# Nanobody variants against a Campylobacter RelE/ParE family toxin

The target was the RelE/ParE family toxin component of a Campylobacter toxin-antitoxin system.

Target sequence: MVIRRTARFNLELKAVFDFIAKDSPSRAQGFISKLLDAVELLSDNPRLGRAITDDKRELIAKGYVIPYLIDKDAIKLLGIYKANEWEA

Starting nanobody, numbered sequentially along the chain: AVQLQASGGGFVQPGGSLRLSCAASGFIFVMYAMGWFRQAPGKEREFVSAILRNGRSTYYADSVKGRFTISRDNSKNTVYLQMNSLRAEDTATYYCAASDSMTKNYTGEGLYNYWGQGTQVTVSS

In silico complex, binder last:
């Protein structure tokens, strides 16, 4: 399946990168690369994250929660946030 | 603003070598797969090579396999194309491109979000 990044996901991922990069650009690059490696597993394993609804799931990777949709032939990444910072 | 600046083109004799570079700015480089395309005068732009974010997964058009090597240096926000055993048919403008797609196939032009201005490679005796 194809994985698509939303504008919101890219913005929030950039915020994660920028936060780490203030201390160490090298560590930020490594962290983002490993985080996205975990996300890429969804291409062959679209149901890897826990179910929220019939088509909406959450992947937990490296201390972050990544909500995503399964829509026909594509996985749509909706956002990324740290598990201890989310509240409804 | 996003910029992809390709360089390293030039004139070379058949059998010679060139190394192309593409410096990226305005986006977080490690979030993107990088590709090289080329276009000869009067022809459609064609896929040459791609490298995934991690720098380990690479793809090559059949016409360049064994002669060209793609690599990336994420600390310098730069992708490279080492071109060996150059032939006259390699003459083209070479473009670098960046894709935020997370797929197994990177040969399609439509998968690339950003494009460089290109660098000319001319192989002639």

All structures and outcomes here came from computational prediction, and none was measured in an assay.

## CDR1, CDR2 and the target helices

Round 1. Ile28Gln + Arg53Lys was flagged as probably far looser than the starting design in the prediction. Binder Ile28 in CDR1 had rested against target Lys14 and Phe17, while binder Arg53 in CDR2 had touched target Leu36 and formed salt bridges with Asp37 and Glu40. The mutant could not be placed reliably on the target, so its contacts were unknown, and neither mutation could be blamed alone.

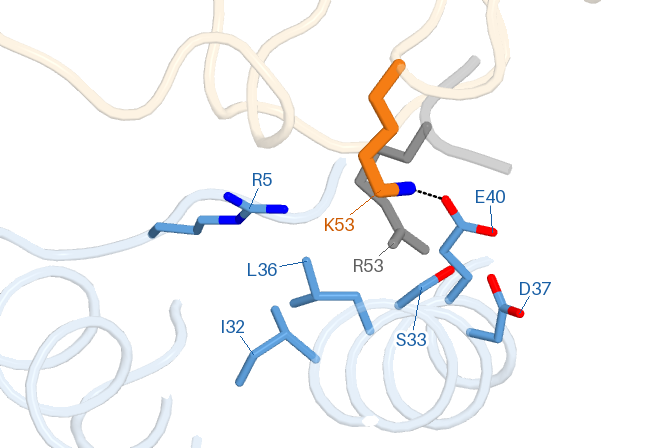
Arg53Lys, with the old side chain in gray, the new one in orange and target residues, including Arg5, Leu36, Asp37 and Glu40, in blue. Dashes in these pictures mark polar contacts in a single prediction; the discussion ignores those that don't recur across predictions.

Round 2. With Met31Phe, the binder was predicted to hold the target about as tightly as before. Both residues made a backbone hydrogen bond to target Arg5 and touched Leu13, but the ring traded target Leu36 for Lys14, Phe17 and Ile32. This largely hydrophobic patch seemed to accept either side chain. The starting design remained the running best.

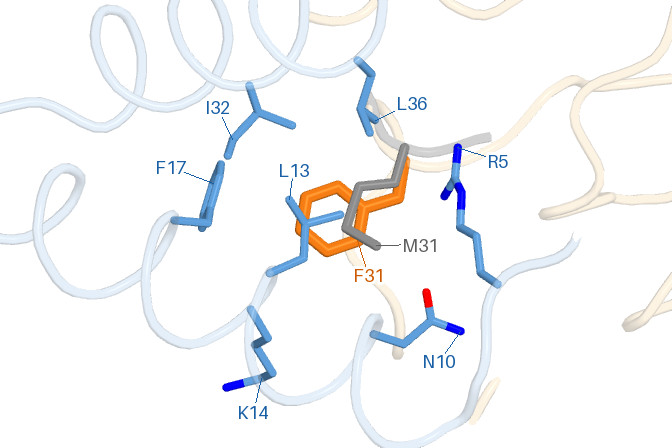
Met31Phe among target Arg5, Leu13, Lys14, Phe17, Ile32 and Leu36.

Round 3. Predicted affinity after Ile28Val was greatly improved, and the variant became the running best. Binder Val28 lay against target Lys14 and Phe17 just as isoleucine had, so the contacts did not explain the gain. Valine keeps the branched, nonpolar shape with one carbon fewer, and it may simply have fitted this surface more comfortably.

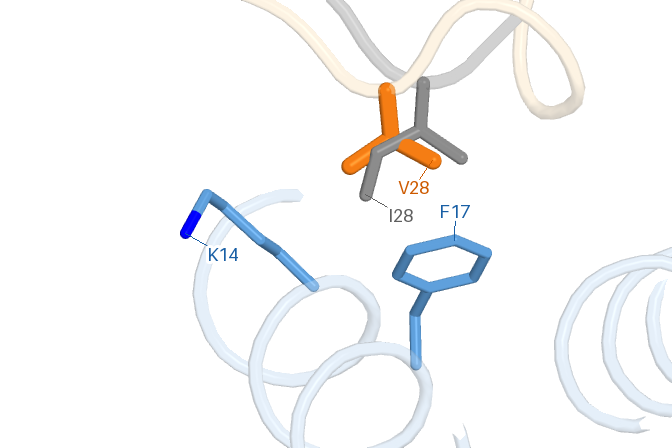
Ile28Val beside target Lys14 and Phe17.

Round 4. Val28Trp + Val30Trp left modelled affinity diminished versus the running best. Binder Trp28 stayed on target Lys14 and Phe17, and Trp30 added Phe17 to that position's contacts with target Gln29 and Ile32. Other contacts shifted, with binder Met31 and Asp100 both losing target Asn10. The bulky rings may have nudged the binder out of place, and both valines were kept.

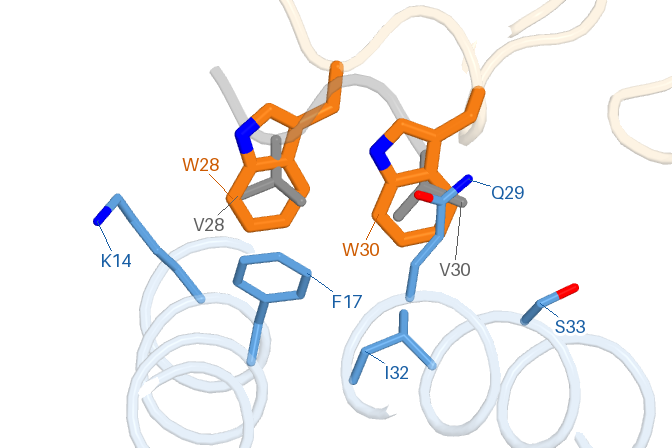
Val28Trp + Val30Trp with target Lys14, Phe17, Gln29, Ile32 and Ser33.

Round 5. The prediction flagged Val30Leu as probably looser than the running best. Binder Leu30 kept target Gln29 and Ile32 and also reached Phe17. Binder Ser101 and Thr103 gained contacts with the target strand, while Met31 lost target Asn10. The added contacts brought no benefit, perhaps because leucine, which branches farther from the backbone than valine, had a less suitable shape. Val30 stayed.

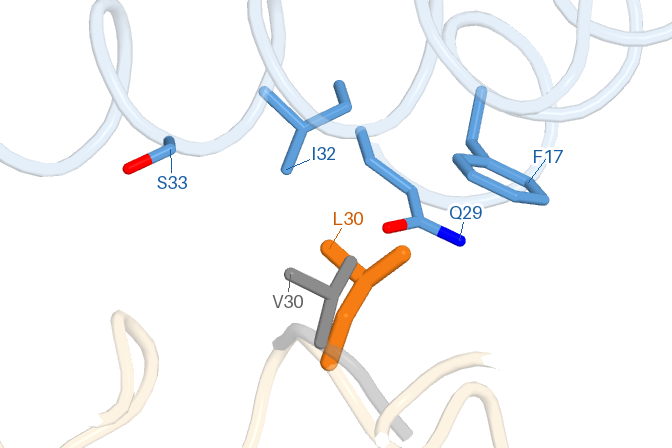
Val30Leu against target Phe17, Gln29, Ile32 and Ser33.

Round 6. With Arg53His, the binder was predicted to bind far more tightly, giving a new running best. Binder His53 gave up the salt bridges to target Asp37 and Glu40 but kept Leu36, settled against Ser33, and hydrogen-bonded to Asp37 and the Ser33 backbone. Elsewhere, binder Asn54 gained a hydrogen bond to target Asp37, and binder Val30 and Met31 reached target Phe17 and Lys14, respectively. A compact polar ring apparently suited this helix better than a long, flexible, charged chain.

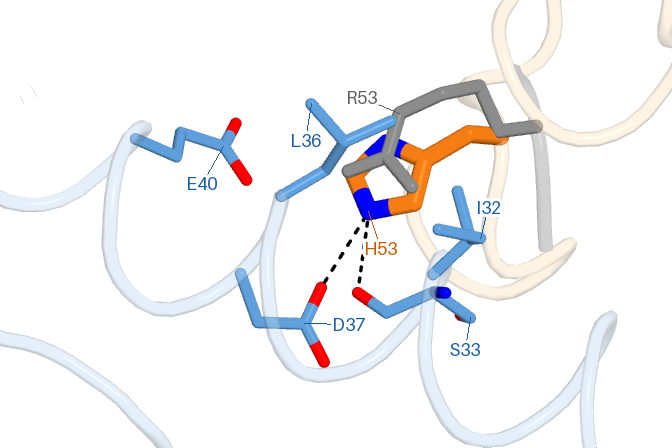
Arg53His with target Ile32, Ser33, Leu36, Asp37 and Glu40.

Round 7. Computed affinity after Asn54Phe was sharply reduced. Binder Asn54 had hydrogen-bonded to target Asp37, whereas the phenyl ring lay on target Gln29, Ile32, Ser33 and Leu36. Binder His53 lost its hydrogen bonds to target Ser33 and Asp37, although binder Arg56 gained a salt bridge to target Glu40. The ring probably pulled CDR2 toward nonpolar surface at the cost of its polar network. Asn54 was retained.

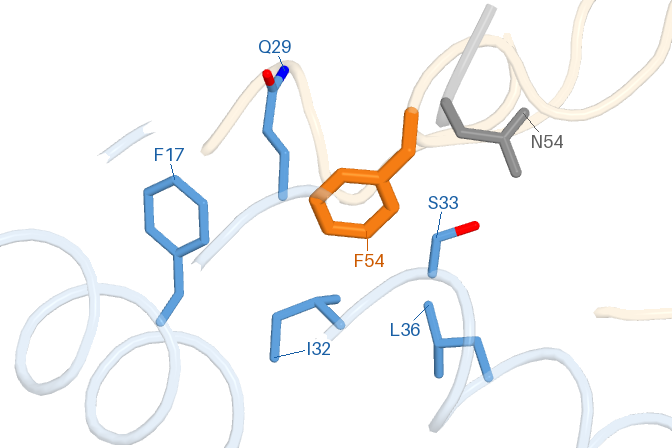
Asn54Phe, with the old binder laid onto the new pose, near target Phe17, Gln29, Ile32, Ser33 and Leu36.

## Acidic residues and neighboring helical surface

Round 8. Lys104Glu roughly retained the predicted affinity of the running best. Binder Lys104 in CDR3 had formed a salt bridge with target Asp44, and glutamate put a like charge beside it. Tolerance of a full charge reversal suggested that this pair contributed little, as often happens when water screens the charges. The mutation was not carried forward.

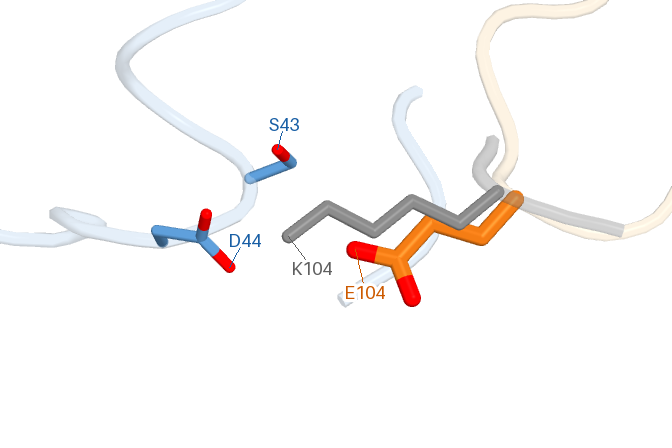
Lys104Glu near target Ser43 and Asp44.

Round 9. Val30Ile was flagged as probably indistinguishable from the running best in modelled affinity. Binder Ile30 touched target Phe17, Gln29, Ile32 and Ser33, as valine did by this stage. Isoleucine shares valine's branching at the beta carbon, which might explain why it was tolerated where leucine, in an earlier background, was not. Val30 stayed.

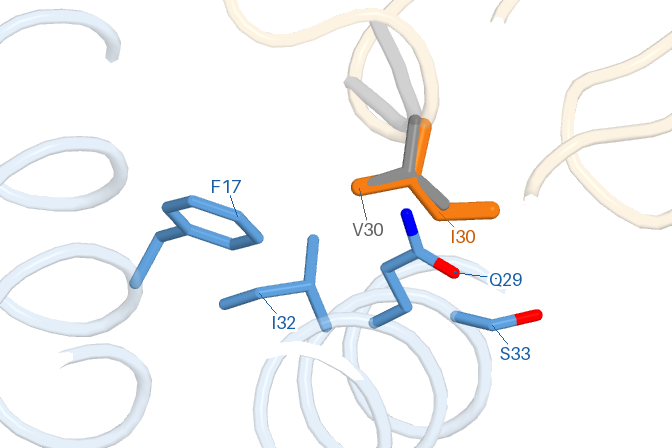
Val30Ile against target Phe17, Gln29, Ile32 and Ser33.

Round 10. With His53Asn + Asp100Gln, the binder was expected to bind much less tightly. Binder Asn53 touched only target Leu36, losing the hold on Ser33 and Asp37. Binder Gln100 preserved aspartate's backbone hydrogen bond to target Arg5 and its hydrogen bond to Asn10. The contacts pointed to position 53 as the likelier cause, but neither mutation was tested alone. Both were dropped.

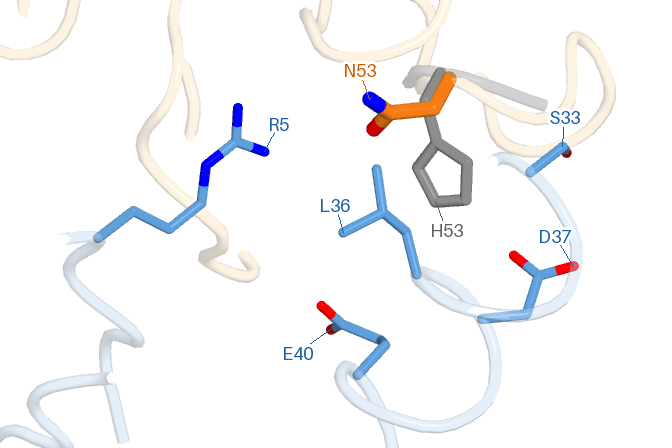
His53Asn with target Arg5, Ser33, Leu36, Asp37 and Glu40.

Round 11. Predicted affinity after His53Tyr was essentially unchanged. Binder Tyr53 lay along target Ser33, Leu36 and Asp37, hydrogen-bonding to Asp37 and to the backbone of Leu36 and Asp37. Binder Asp100 lost its backbone bond to target Arg5. Set beside arginine, lysine and asparagine, the result suggested that this site favored an aromatic ring able to form hydrogen bonds. His53 was kept.

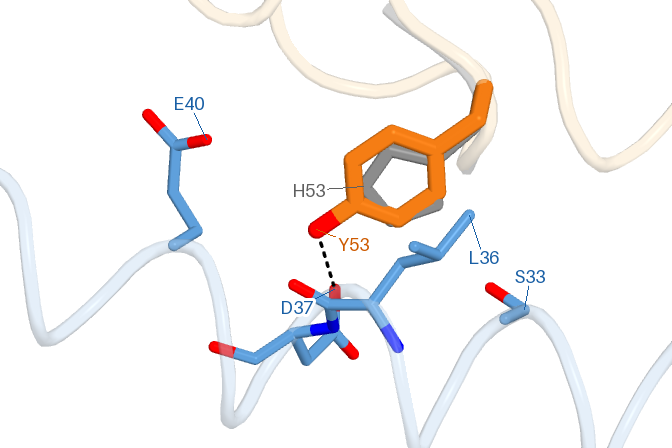
His53Tyr beside target Ser33, Leu36, Asp37 and Glu40.

Round 12. Arg56Ile left computed affinity at about the level of the running best. Binder Arg56 had formed a salt bridge with target Asp37, and isoleucine made no lasting contact with the target. The bridge seemed dispensable, possibly because binder His53 and Asn54 already offered that carboxylate hydrogen bonds. The running best did not change.

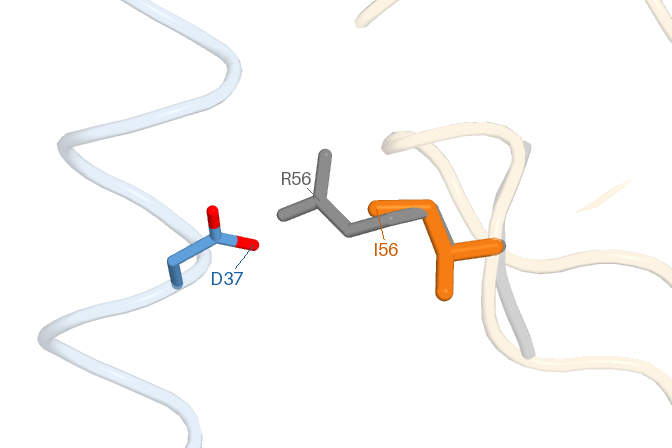
Arg56Ile near target Asp37.

Round 13. The prediction flagged Val28Ile + Val30Thr as probably far looser than the running best. Binder Ile28 still met target Lys14 and Phe17, but Thr30 kept only target Gln29, losing Phe17, Ile32 and Ser33. Threonine swaps a valine methyl for a hydroxyl, plausibly a poor match for nonpolar neighbors. However, the pair also undid the gain of round 3, so the loss could not be assigned to threonine. Neither was kept.

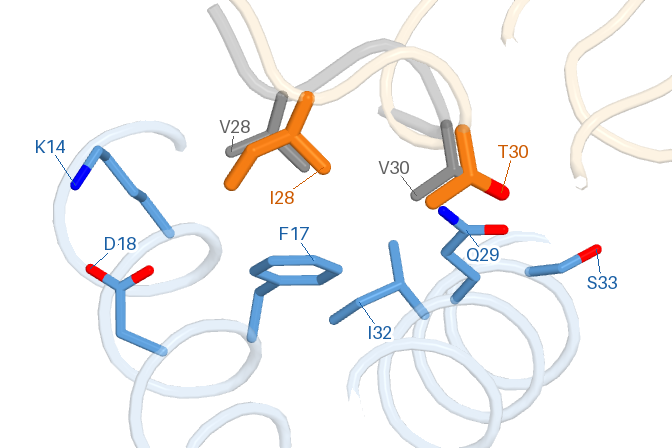
Val28Ile + Val30Thr with target Lys14, Phe17, Asp18, Gln29, Ile32 and Ser33.

## The target strand and the surrounding loop contacts

Round 14. Leu52Asn + Ser101Val improved predicted affinity over the running best, and both mutations were carried forward. Binder Leu52 had only grazed target Glu40, whereas Asn52 hydrogen-bonded to it. Binder Ser101 had brushed target Ile3, and Val101 lightly touched Val2, Ile3 and Arg4. In the framework, a backbone hydrogen bond to target Gln29 passed from Asn74 to Ser75, while binder Val30 lost target Phe17 and binder Met102 lost target Arg5. An amide suits a carboxylate and valine suits an extended backbone, so either mutation could have helped.

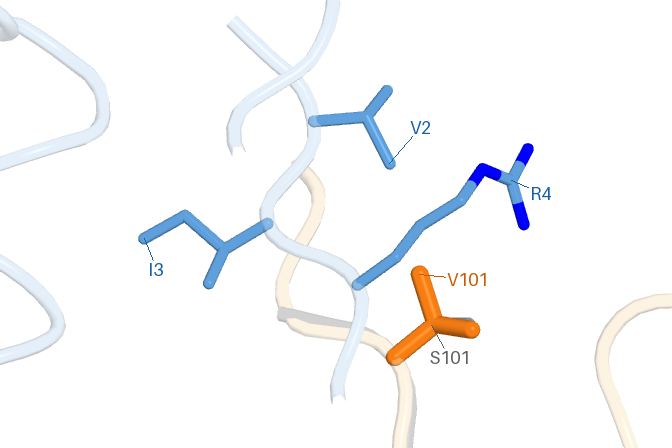
Ser101Val alongside target Val2, Ile3 and Arg4.

Round 15. With Arg56Gln, the binder appeared in the prediction to bind about as tightly as the new running best. Binder Arg56 had paired with target Asp37 but also sat near the positive charge of target Lys34. Glutamine made no persistent contact. Losing an attraction and a repulsion together may have balanced out, and the result echoed that of isoleucine. Arg56 stayed.

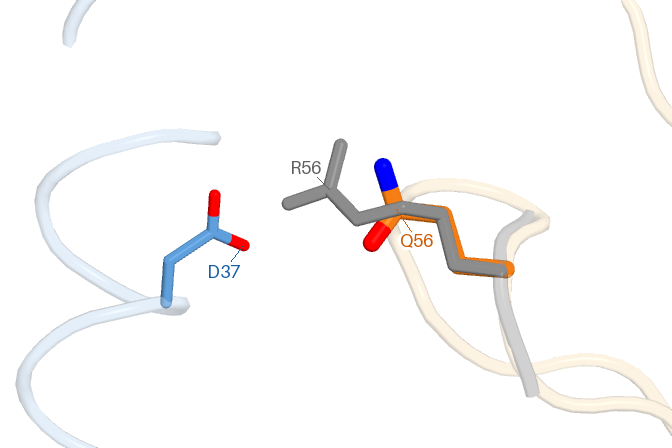
Arg56Gln near target Asp37.

Round 16. Modelled affinity after Leu111Ile was about the same. Binder residue 111 in CDR3 only skimmed target Arg4 with either side chain. Exchanging nonpolar isomers at such a marginal contact probably altered little that the target met, and Leu111 was kept.

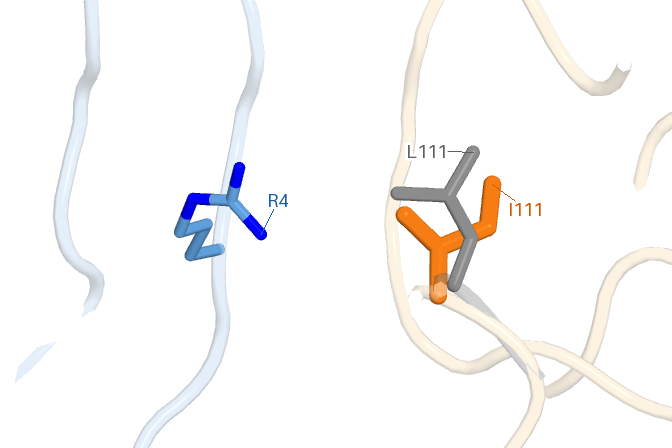
Leu111Ile near target Arg4.

Round 17. Ser99Glu diminished predicted affinity versus the running best and was dropped. Neither serine nor glutamate at this CDR3 position held a stable contact with the target, so direct contacts did not explain the result. Binder Ser75 lost its backbone hydrogen bond to target Gln29, which hinted at an indirect effect on how the binder sat.

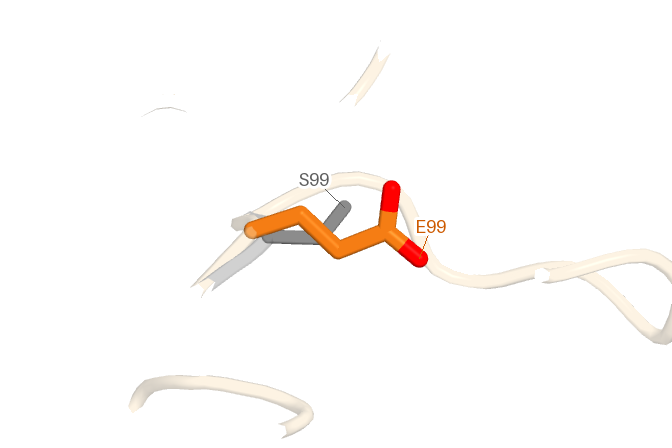
Ser99Glu, with no target residue close enough to be drawn.

Round 18. Val28Tyr + Asn54His was flagged as probably looser than the running best in the computation. Binder Tyr28 kept target Lys14 and Phe17 and added a hydrogen bond to Asp18. Binder His54 touched target Asp37 but hydrogen-bonded to Glu40 instead. Binder Met31 gained target Phe17 and Ile32 and lost Asn10, a loss also seen in rounds 4 and 5. Either larger residue might have disturbed the fit, and neither was kept.

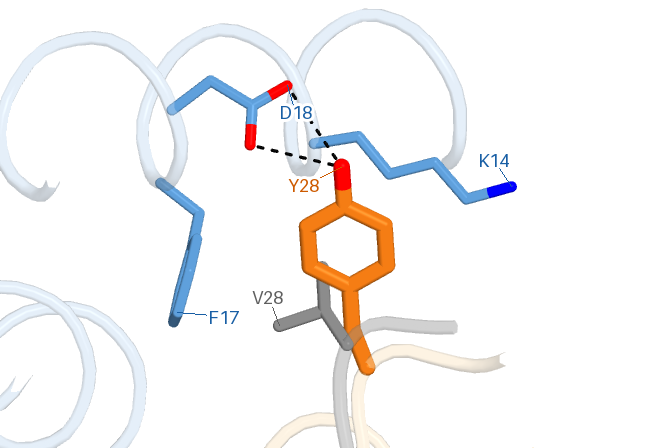
Val28Tyr beside target Lys14, Phe17 and Asp18.

Round 19. With Met102Ile, the binder was predicted to bind about as tightly as the running best. Binder Ile102 preserved the backbone-to-backbone hydrogen bond with target Ile3 and the contacts with Ile3 and Glu40, but no longer reached Leu36. Binder His53 gained a hydrogen bond to target Glu40. The backbone pairing probably mattered more than which of these nonpolar side chains was present. Met102 stayed.

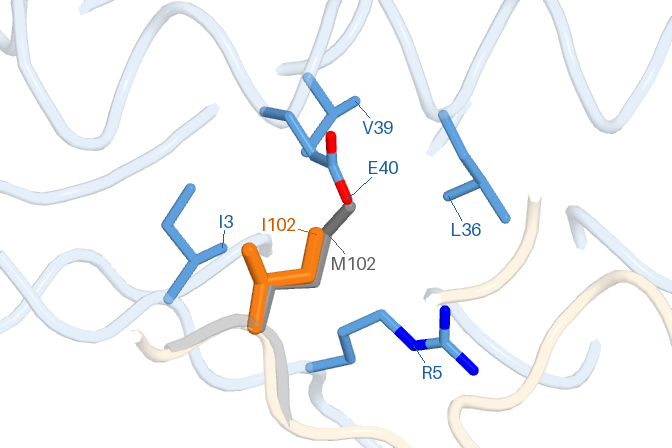
Met102Ile among target Ile3, Arg5, Leu36, Val39 and Glu40.

## The whole interface

The best design overall came from round 14 and carried Ile28Val + Leu52Asn + Arg53His + Ser101Val. Its interface was modelled with confidence, and it was predicted to bind far more tightly than the start.

Final sequence: AVQLQASGGGFVQPGGSLRLSCAASGFVFVMYAMGWFRQAPGKEREFVSAINHNGRSTYYADSVKGRFTISRDNSKNTVYLQMNSLRAEDTATYYCAASDVMTKNYTGEGLYNYWGQGTQVTVSS

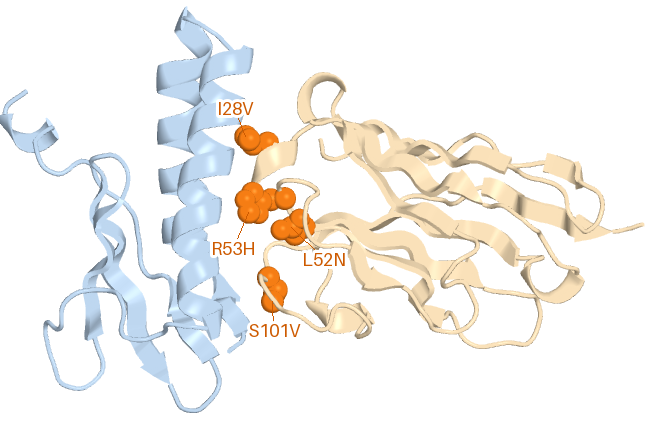
The final complex, with the target in pale blue, the binder in pale orange and the side chains that differ from the start as orange spheres.

In CDR1, the predictions favored compact nonpolar side chains: valine at binder position 28 against target Lys14 and Phe17, and valine or isoleucine at 30 against target Gln29, Ile32 and Ser33. Binder position 31 accepted methionine or phenylalanine over target Leu13.

In CDR2, they favored a hydrogen-bonding ring, histidine or tyrosine, at binder position 53 against target Ser33, Leu36 and Asp37. The best design flanked it with Asn54, bonded to target Asp37, and Asn52, bonded to target Glu40, although Asn52 was only assessed together with Val101. In CDR3, it kept backbone hydrogen bonds from positions 100 and 102 to the target strand at Arg5 and Ile3, with methionine or isoleucine serving at 102. The salt bridges from binder positions 56 and 104 appeared optional.

The predictions argued against isoleucine at binder position 28, leucine at 30, arginine at 53, phenylalanine at 54 and glutamate at 99. On the weaker evidence of paired mutations, they also disfavored large aromatics at 28 and 30, and polar replacements there. Overall, they favored close fit and well-placed hydrogen bonds over added bulk or charge pairing.